# Side-chain swaps in a nanobody against a signal-transduction protein

Target, a signal-transduction protein from Betaproteobacteria: MNTKLVSGIDATTRSRLVTVGVDTLLVEVAKLLSDTQISLVVVCDPNGAMVGIITKTNIVQQIGHCRGTGCTRAAAELMVRDVTYCRPSDRLPDVLSMMAKRGFVHIPVVDDHSKPLGVVNARDALRALFAEEEYEESLLRDYVMGIGYR

Starting nanobody (both chains numbered sequentially): QVQLQESGGGLVQAGGSLRLSCAASEHTSSIYNMGWFRQAPGKEREFVAAILLNVNYTYYADSVKGRFTISRDNAKRTQYLQMSSLKPEDTAVYYCAANDFMLYSKSVENFDYWGQGTQVTVSS

Here is the predicted structure of the unmutated complex.
Amino acid sequence: MNTKLVSGIDATTRSRLVTVGVDTLLVEVAKLLSDTQISLVVVCDPNGAMVGIITKTNIVQQIGHCRGTGCTRAAAELMVRDVTYCRPSDRLPDVLSMMAKRGFVHIPVVDDHSKPLGVVNARDALRALFAEEEYEESLLRDYVMGIGYR
Amino acid sequence: QVQLQESGGGLVQAGGSLRLSCAASEHTSSIYNMGWFRQAPGKEREFVAAILLNVNYTYYADSVKGRFTISRDNAKRTQYLQMSSLKPEDTAVYYCAANDFMLYSKSVENFDYWGQGTQVTVSS
């Protein structure tokens, strides 16, 4: 009974991670999000610990309230501080279920010191679980068919 | 440890072009942001350009935007800074820099690995 952990997709979750400092200007975060395929940045303090996140939705909301130079605010002023996250040791099916129930498409992965390690995307988690199930089904089918030289 | 080695500096006339190279000598795969800083005499080291390698995102200081282009050859583990429309105020020692964390930053203190620097002099 193998349960895939978040750490089992480290390469994928790491490839989605971008962090910014608390003093990074919101306009710089917006450009980063608009020019890449990522939808979430993690905001870190000077020690590298996560203190918040900024999503494309947060940027759109802020743009609707801009008045000229008011868009030069720092990331820390607008970030979501109550962040839902997971750990490398969390079970991937449990994380995906929580994401689906609460409507999250992305959540950060952090270590025991709140350092960001990656970002879980719901699609990537689903793909990883399907690949595991497909492999187990292949092994079971070979057993049932009596194919012995494998 | 990552070792960075710059090349390509020199003397060039205003309006000219120059291409800097930075080769990373090390086999660790932990480098995530690579960039260029510069330091003119009597001034602090300032950000020029960088690239977040995992998302292939390039970003620039306002003073060089549109004139400088950063690029990367992953097979050679080499990054390049193509400098065009050079001005006398671009005269500085140029440093290649890197960090091993996926951090968007323009700040000197957020880069852990540094080259020795290469002099660029733009004459009028």

Every structure and outcome here is a computational prediction, untested by experiment.

## 1. Tyr104→Asp

Problem: The nanobody's Tyr104, in CDR3, pairs backbones with target Thr19, lies against Val20, Thr24, Glu28 and Leu32, and hydrogen-bonds to Glu28. Is Tyr104→Asp worth pursuing?

Solution: No, predicted binding is far worse. Asp104 only grazes target Gly21. It probably leaves a largely nonpolar patch uncovered while bringing negative charge near Glu28. The starting design remains the template for further swaps.

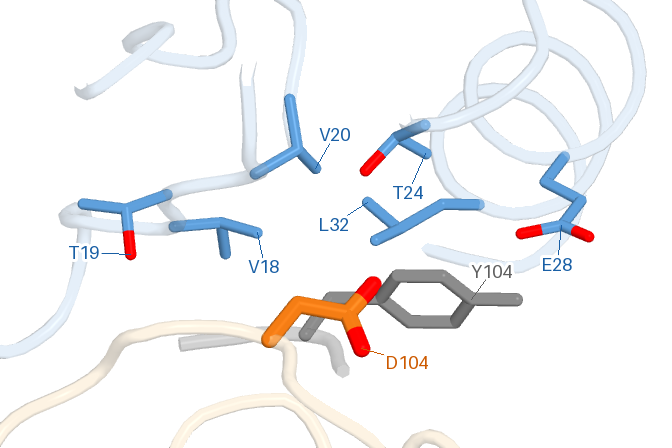
Tyr104→Asp near target Thr19, Glu28 and Leu32, with the old side chain gray, the new one orange and target residues blue. Each close-up shows one of several predicted models, with close polar atoms joined by dashes; the text follows the consensus of the predictions, so the two can differ.

## 2. Tyr32→Lys/Met34→Val/Met102→Phe/Leu103→Arg

Problem: In CDR1, Tyr32 touches target Arg14, while Met34 has no steady partner. In CDR3, Met102 meets target Arg14 and Leu17 and hydrogen-bonds to Thr19, and Leu103 covers Thr19 and Val20. Could these four swaps boost binding?

Solution: Yes, the model favors them, and this mutant becomes the template. Phe102 keeps the backbone pairing with Thr19, Arg103 brushes target Thr19 and Gly48, and Lys32 and Val34 make no lasting contact. These thinner contacts don't explain the gain, and no single swap can take credit.

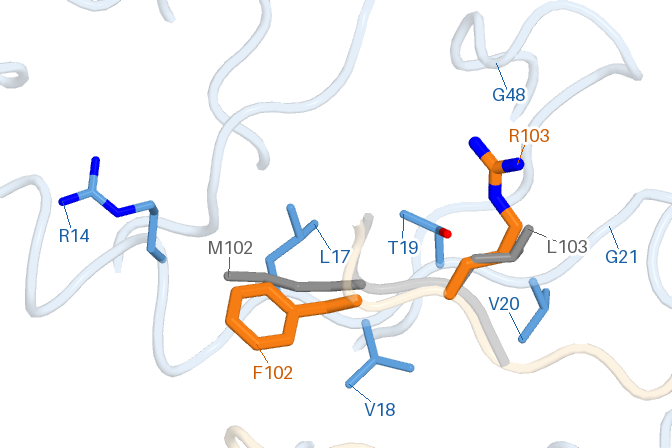
Met102→Phe/Leu103→Arg near target Arg14, Leu17, Thr19 and Val20.

## 3. Phe102→Leu

Problem: The template's Phe102 pairs backbones with target Thr19. True or false: Phe102→Leu would favor binding.

Solution: False; it is predicted to disfavor binding. Leu102 keeps the pairing, adds a hydrogen bond to Thr19 and touches target Leu17, so the contacts don't account for the loss. Phe102 stays.

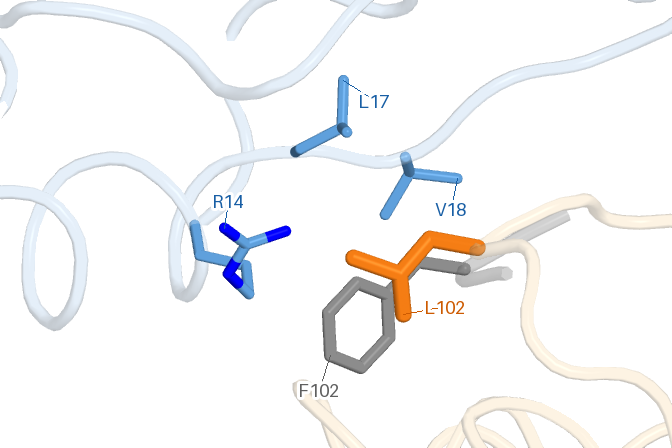
Phe102→Leu beside target Arg14, Leu17 and Val18.

## 4. Val55→Asn

Problem: Val55, in CDR2, nestles against target Val18, Thr36 and Ile38. With Val55→Asn, is binding tightened or loosened?

Solution: Greatly loosened, going by the prediction. Asn55 instead touches target Ser15 and hydrogen-bonds to its backbone, while the nanobody's Tyr104 loses its packing on Thr24 and Glu28. A polar amide seems a poor substitute for valine in this greasy spot.

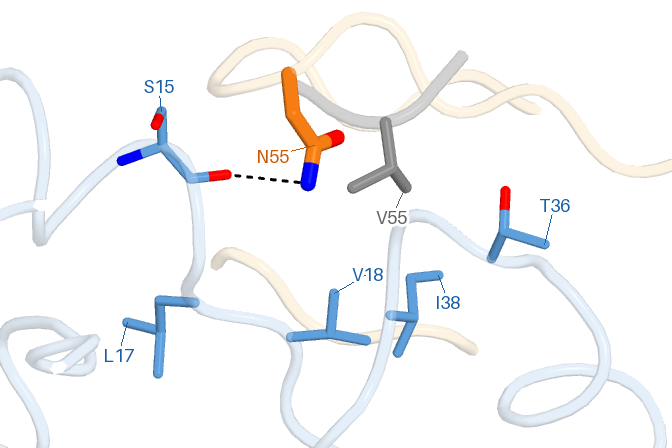
Val55→Asn among target Ser15, Val18, Thr36 and Ile38.

## 5. Tyr57→Trp/Tyr104→Val

Problem: CDR2's Tyr57 rests on target Lys31, Leu32, Asp35 and Thr36, while Tyr104 spans Thr19, Val20, Thr24, Glu28 and Leu32. Suppose Tyr57→Trp/Tyr104→Val were present. Would the nanobody become a poorer binder?

Solution: Yes, a far poorer one in the model, which cannot place it confidently. Tryptophan may be too bulky or valine too short; this mutant cannot tell us which.

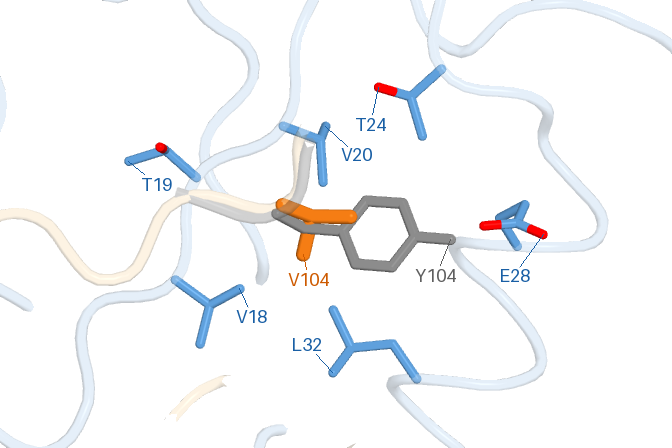
Tyr104→Val near target Val20, Thr24, Glu28 and Leu32.

## 6. Tyr57→Phe

Problem: Tyr57 lies along the target helix bearing Lys31, Leu32 and Asp35, and reaches Thr36. Would you keep Tyr57→Phe or drop it?

Solution: Either way; predicted binding hardly shifts. Phe57 touches the same residues, suggesting that the ring does the work and the hydroxyl is dispensable. The template retains Tyr57.

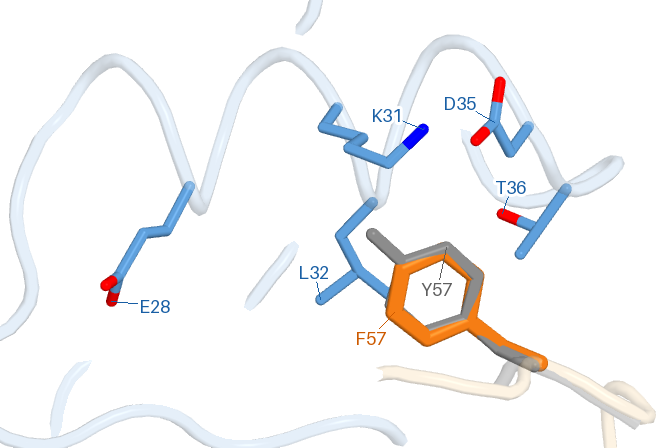
Tyr57→Phe against target Lys31, Leu32, Asp35 and Thr36.

## 7. Asn99→Gln/Ser107→Lys

Problem: Neither Asn99 nor Ser107, both in CDR3, touches the target consistently. Is Asn99→Gln/Ser107→Lys worth pursuing?

Solution: Yes, it is predicted to bind better, and both swaps join the template. Lys107 forms a salt bridge with target Asp23, while Gln99 still has no regular partner. The new charge pair is a plausible cause, though neither swap is tested alone.

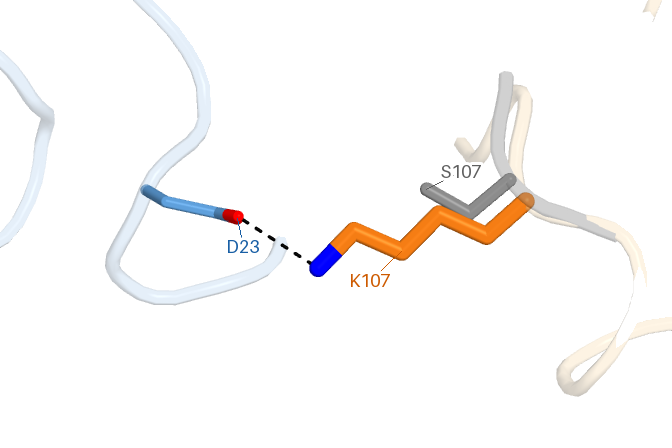
Ser107→Lys beside target Asp23.

## 8. Phe101→Thr

Problem: CDR3's Phe101 leans on target Thr19 and Pro116. Could Phe101→Thr boost binding?

Solution: Yes, computed binding improves, and Thr101 enters the template. It has no steady target contact, so the contacts leave the gain unexplained. Perhaps a smaller, branched side chain helps the loop settle.

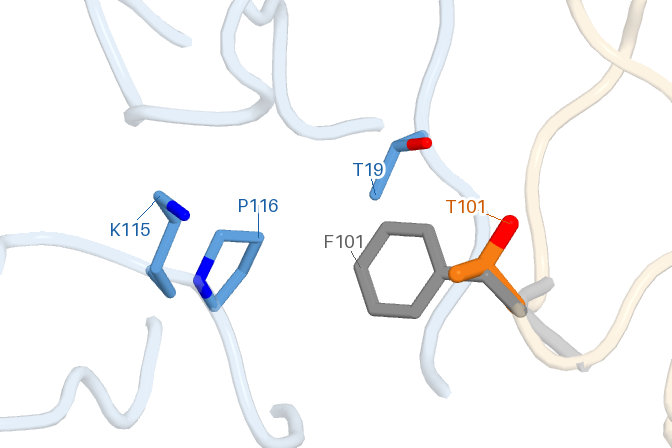
Phe101→Thr near target Thr19, Lys115 and Pro116.

## 9. Arg103→Ser

Problem: The template's Arg103 only skims target Thr19. True or false: Arg103→Ser would favor binding.

Solution: False; modelled binding weakens. Ser103 gains a hydrogen bond to Thr19, but the nanobody's Tyr57 loses touch with target Lys31. The new bond may not pay for a shift elsewhere. Arg103 stays.

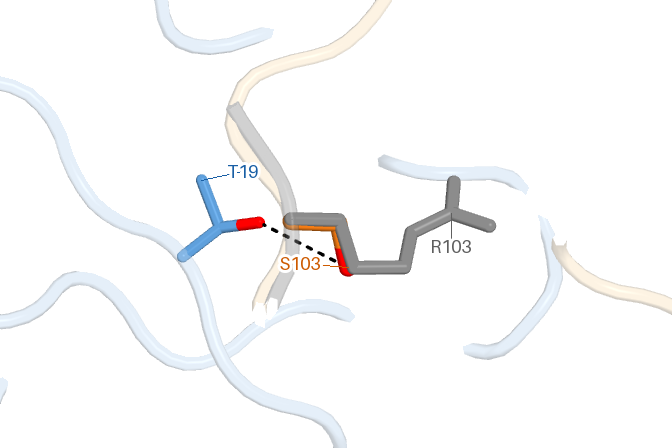
Arg103→Ser beside target Thr19.

## 10. Tyr57→Arg/Phe102→Lys

Problem: Tyr57 covers target Lys31, Leu32, Asp35 and Thr36. In the current template, Phe102 sits against target Arg14 and Leu17 besides pairing with Thr19. Does Tyr57→Arg/Phe102→Lys tighten or loosen binding?

Solution: It loosens predicted binding sharply, and no reliable pose emerges. Both swaps replace a ring with a positive charge near a positive target residue, Lys31 or Arg14, so either could be responsible.

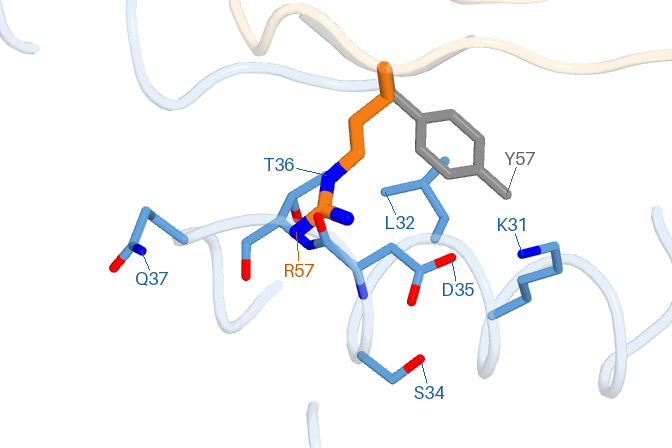
Tyr57→Arg laid onto the template's pose, near target Lys31, Leu32, Asp35 and Thr36.

## 11. Tyr104→Thr/Lys107→Arg

Problem: Tyr104 reaches from target Thr19 across Val20, Thr24, Glu28 and Leu32, and Lys107 pairs with Asp23. Would Tyr104→Thr/Lys107→Arg make a poorer binder?

Solution: Yes, a much poorer one by prediction. Arg107 preserves the salt bridge. Thr104 holds on to Thr19's backbone and Leu32 but loses Val20, Thr24 and Glu28. The missing tyrosine is the likelier culprit, echoing Tyr104→Asp.

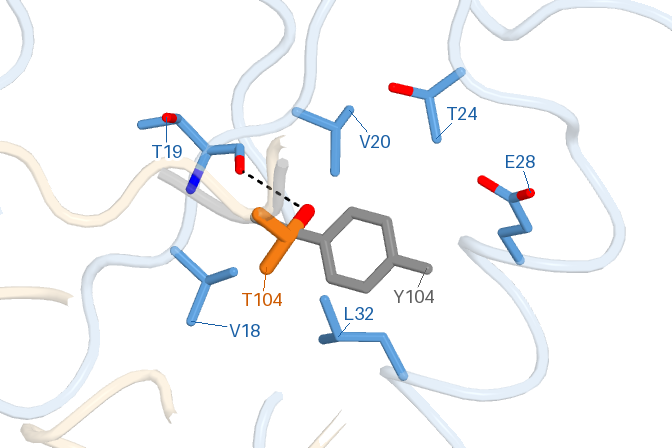
Tyr104→Thr near target Thr19, Val20, Glu28 and Leu32.

## 12. Tyr57→Asp

Problem: Tyr57's ring contacts target Lys31, Leu32, Asp35 and Thr36. Would you keep Tyr57→Asp or drop it?

Solution: Drop it; expected binding suffers badly, and the model finds no convincing pose. Aspartate might pair with Lys31, but it probably covers Leu32 poorly and repels Asp35.

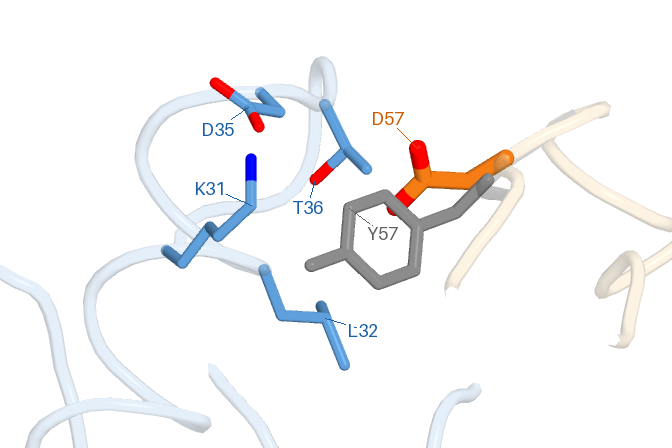
Tyr57→Asp overlaid on the template's pose, by target Lys31, Leu32, Asp35 and Thr36.

## 13. Asn54→Asp/Tyr57→Ile

Problem: CDR2's Asn54 hydrogen-bonds to the backbone of target Arg14 and Leu17, while Tyr57 lies on Lys31, Leu32, Asp35 and Thr36. Is Asn54→Asp/Tyr57→Ile worth pursuing?

Solution: No, it is computed to bind far worse. Asp54 touches Arg14 without those hydrogen bonds, perhaps because it lacks asparagine's donor group. Ile57 keeps Leu32 and Thr36 and picks up target Ile38, but gives up Lys31 and Asp35. Either loss could matter.

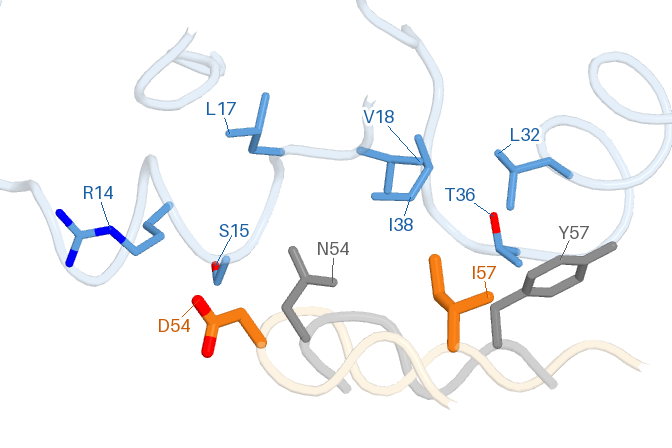
Asn54→Asp/Tyr57→Ile near target Arg14, Leu17, Leu32, Thr36 and Ile38.

## 14. Leu52→Phe/Asn54→Asp/Tyr57→Pro/Tyr104→Arg

Problem: CDR2's Leu52 touches target Val18, Asn54 holds the backbone of Arg14 and Leu17, and Tyr57 and Tyr104 share Leu32. Could swapping all four boost binding?

Solution: No, predicted binding falls steeply, with no trustworthy pose. Blame cannot be divided, though losing both tyrosines probably strips much of the packing from the target helix.

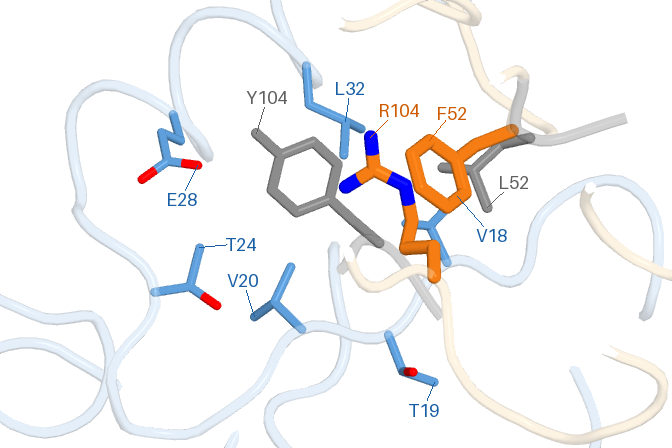
Leu52→Phe/Tyr104→Arg set on the template's pose, near target Val18, Val20, Glu28 and Leu32.

## 15. Asn54→Trp/Phe102→Ser

Problem: Asn54 and Phe102 both engage target Arg14 and Leu17, through hydrogen bonds and packing respectively. True or false: Asn54→Trp/Phe102→Ser would favor binding.

Solution: False; the model strongly disfavors it. Trp54 merely rests on target Ser15. Ser102 keeps the Thr19 pairing and hydrogen-bonds to Leu17's backbone, but the ring's packing is gone. The nanobody's Leu52 and Tyr104 also lose Val18 and Leu32 respectively, suggesting a wider disturbance.

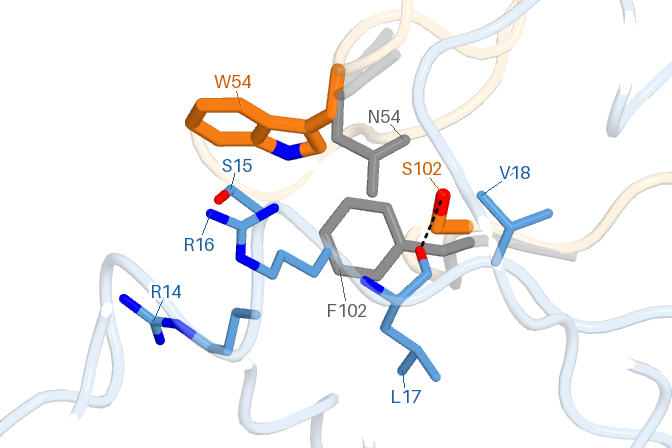
Asn54→Trp/Phe102→Ser near target Arg14, Ser15 and Leu17.

## 16. Asn54→Phe/Val55→Lys/Tyr57→Phe/Tyr104→Gly

Problem: Asn54 bonds to the target backbone at Arg14 and Leu17, Val55 meets Val18 and Thr36, and Tyr57 and Tyr104 flank Leu32. With these four swaps, is binding tightened or loosened?

Solution: Severely loosened, according to the model, which leaves the pose uncertain. Tyr57→Phe is neutral alone, so suspicion falls on the others, which remove an amide, put charge in a nonpolar spot and delete a ring.

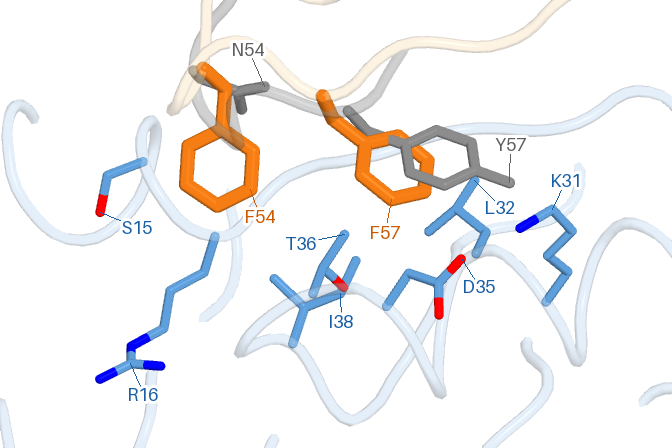
Asn54→Phe/Tyr57→Phe superimposed on the template's pose, near target Ser15, Lys31, Leu32 and Asp35.

## 17. Leu52→Thr

Problem: The template's Leu52 presses against target Val18. Suppose Leu52→Thr were present. Would the nanobody become a poorer binder?

Solution: Yes, predicted binding declines. Thr52 has no persistent target contact, presumably because it is too short to reach Val18. Leu52 stays.

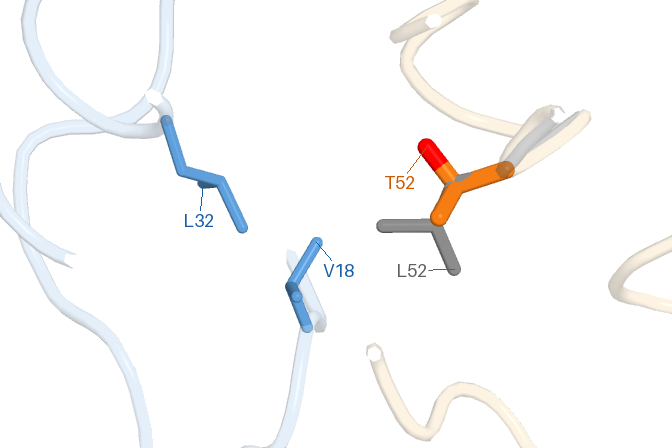
Leu52→Thr near target Val18 and Leu32.

## What this target wants

The best design is mutant 8, predicted to bind far better than the start, with a confidently modelled interface. It carries Tyr32→Lys/Met34→Val/Asn99→Gln/Phe101→Thr/Met102→Phe/Leu103→Arg/Ser107→Lys.

Final nanobody: QVQLQESGGGLVQAGGSLRLSCAASEHTSSIKNVGWFRQAPGKEREFVAAILLNVNYTYYADSVKGRFTISRDNAKRTQYLQMSSLKPEDTAVYYCAAQDTFRYSKKVENFDYWGQGTQVTVSS

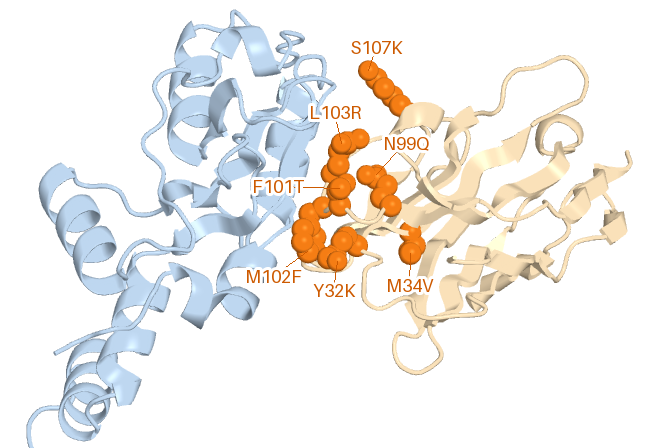
The final complex, with the target pale blue, the nanobody pale orange and side chains that differ from the start as orange spheres.

In CDR3, the predictions favor backbone pairing with target Thr19 from positions 102 and 104. Tyrosine at 104 covers target Val20, Thr24, Glu28 and Leu32, and every mutant lacking it fares far worse. Phenylalanine beats leucine at 102, threonine beats phenylalanine at 101, and arginine beats serine at 103. Lys106 and Lys107 supply positive charges for target Glu28 and Asp23, though neither is tested alone.

In CDR2, they favor tyrosine or phenylalanine at 57 against the target helix, and nonpolar Leu52 and Val55 against target Val18. Asparagine suits the target backbone opposite position 54, although it is only ever replaced alongside other swaps.

The predictions argue against aspartate at 57 or 104, small polar residues at 52 or 55, and trading nonpolar packing for an extra hydrogen bond.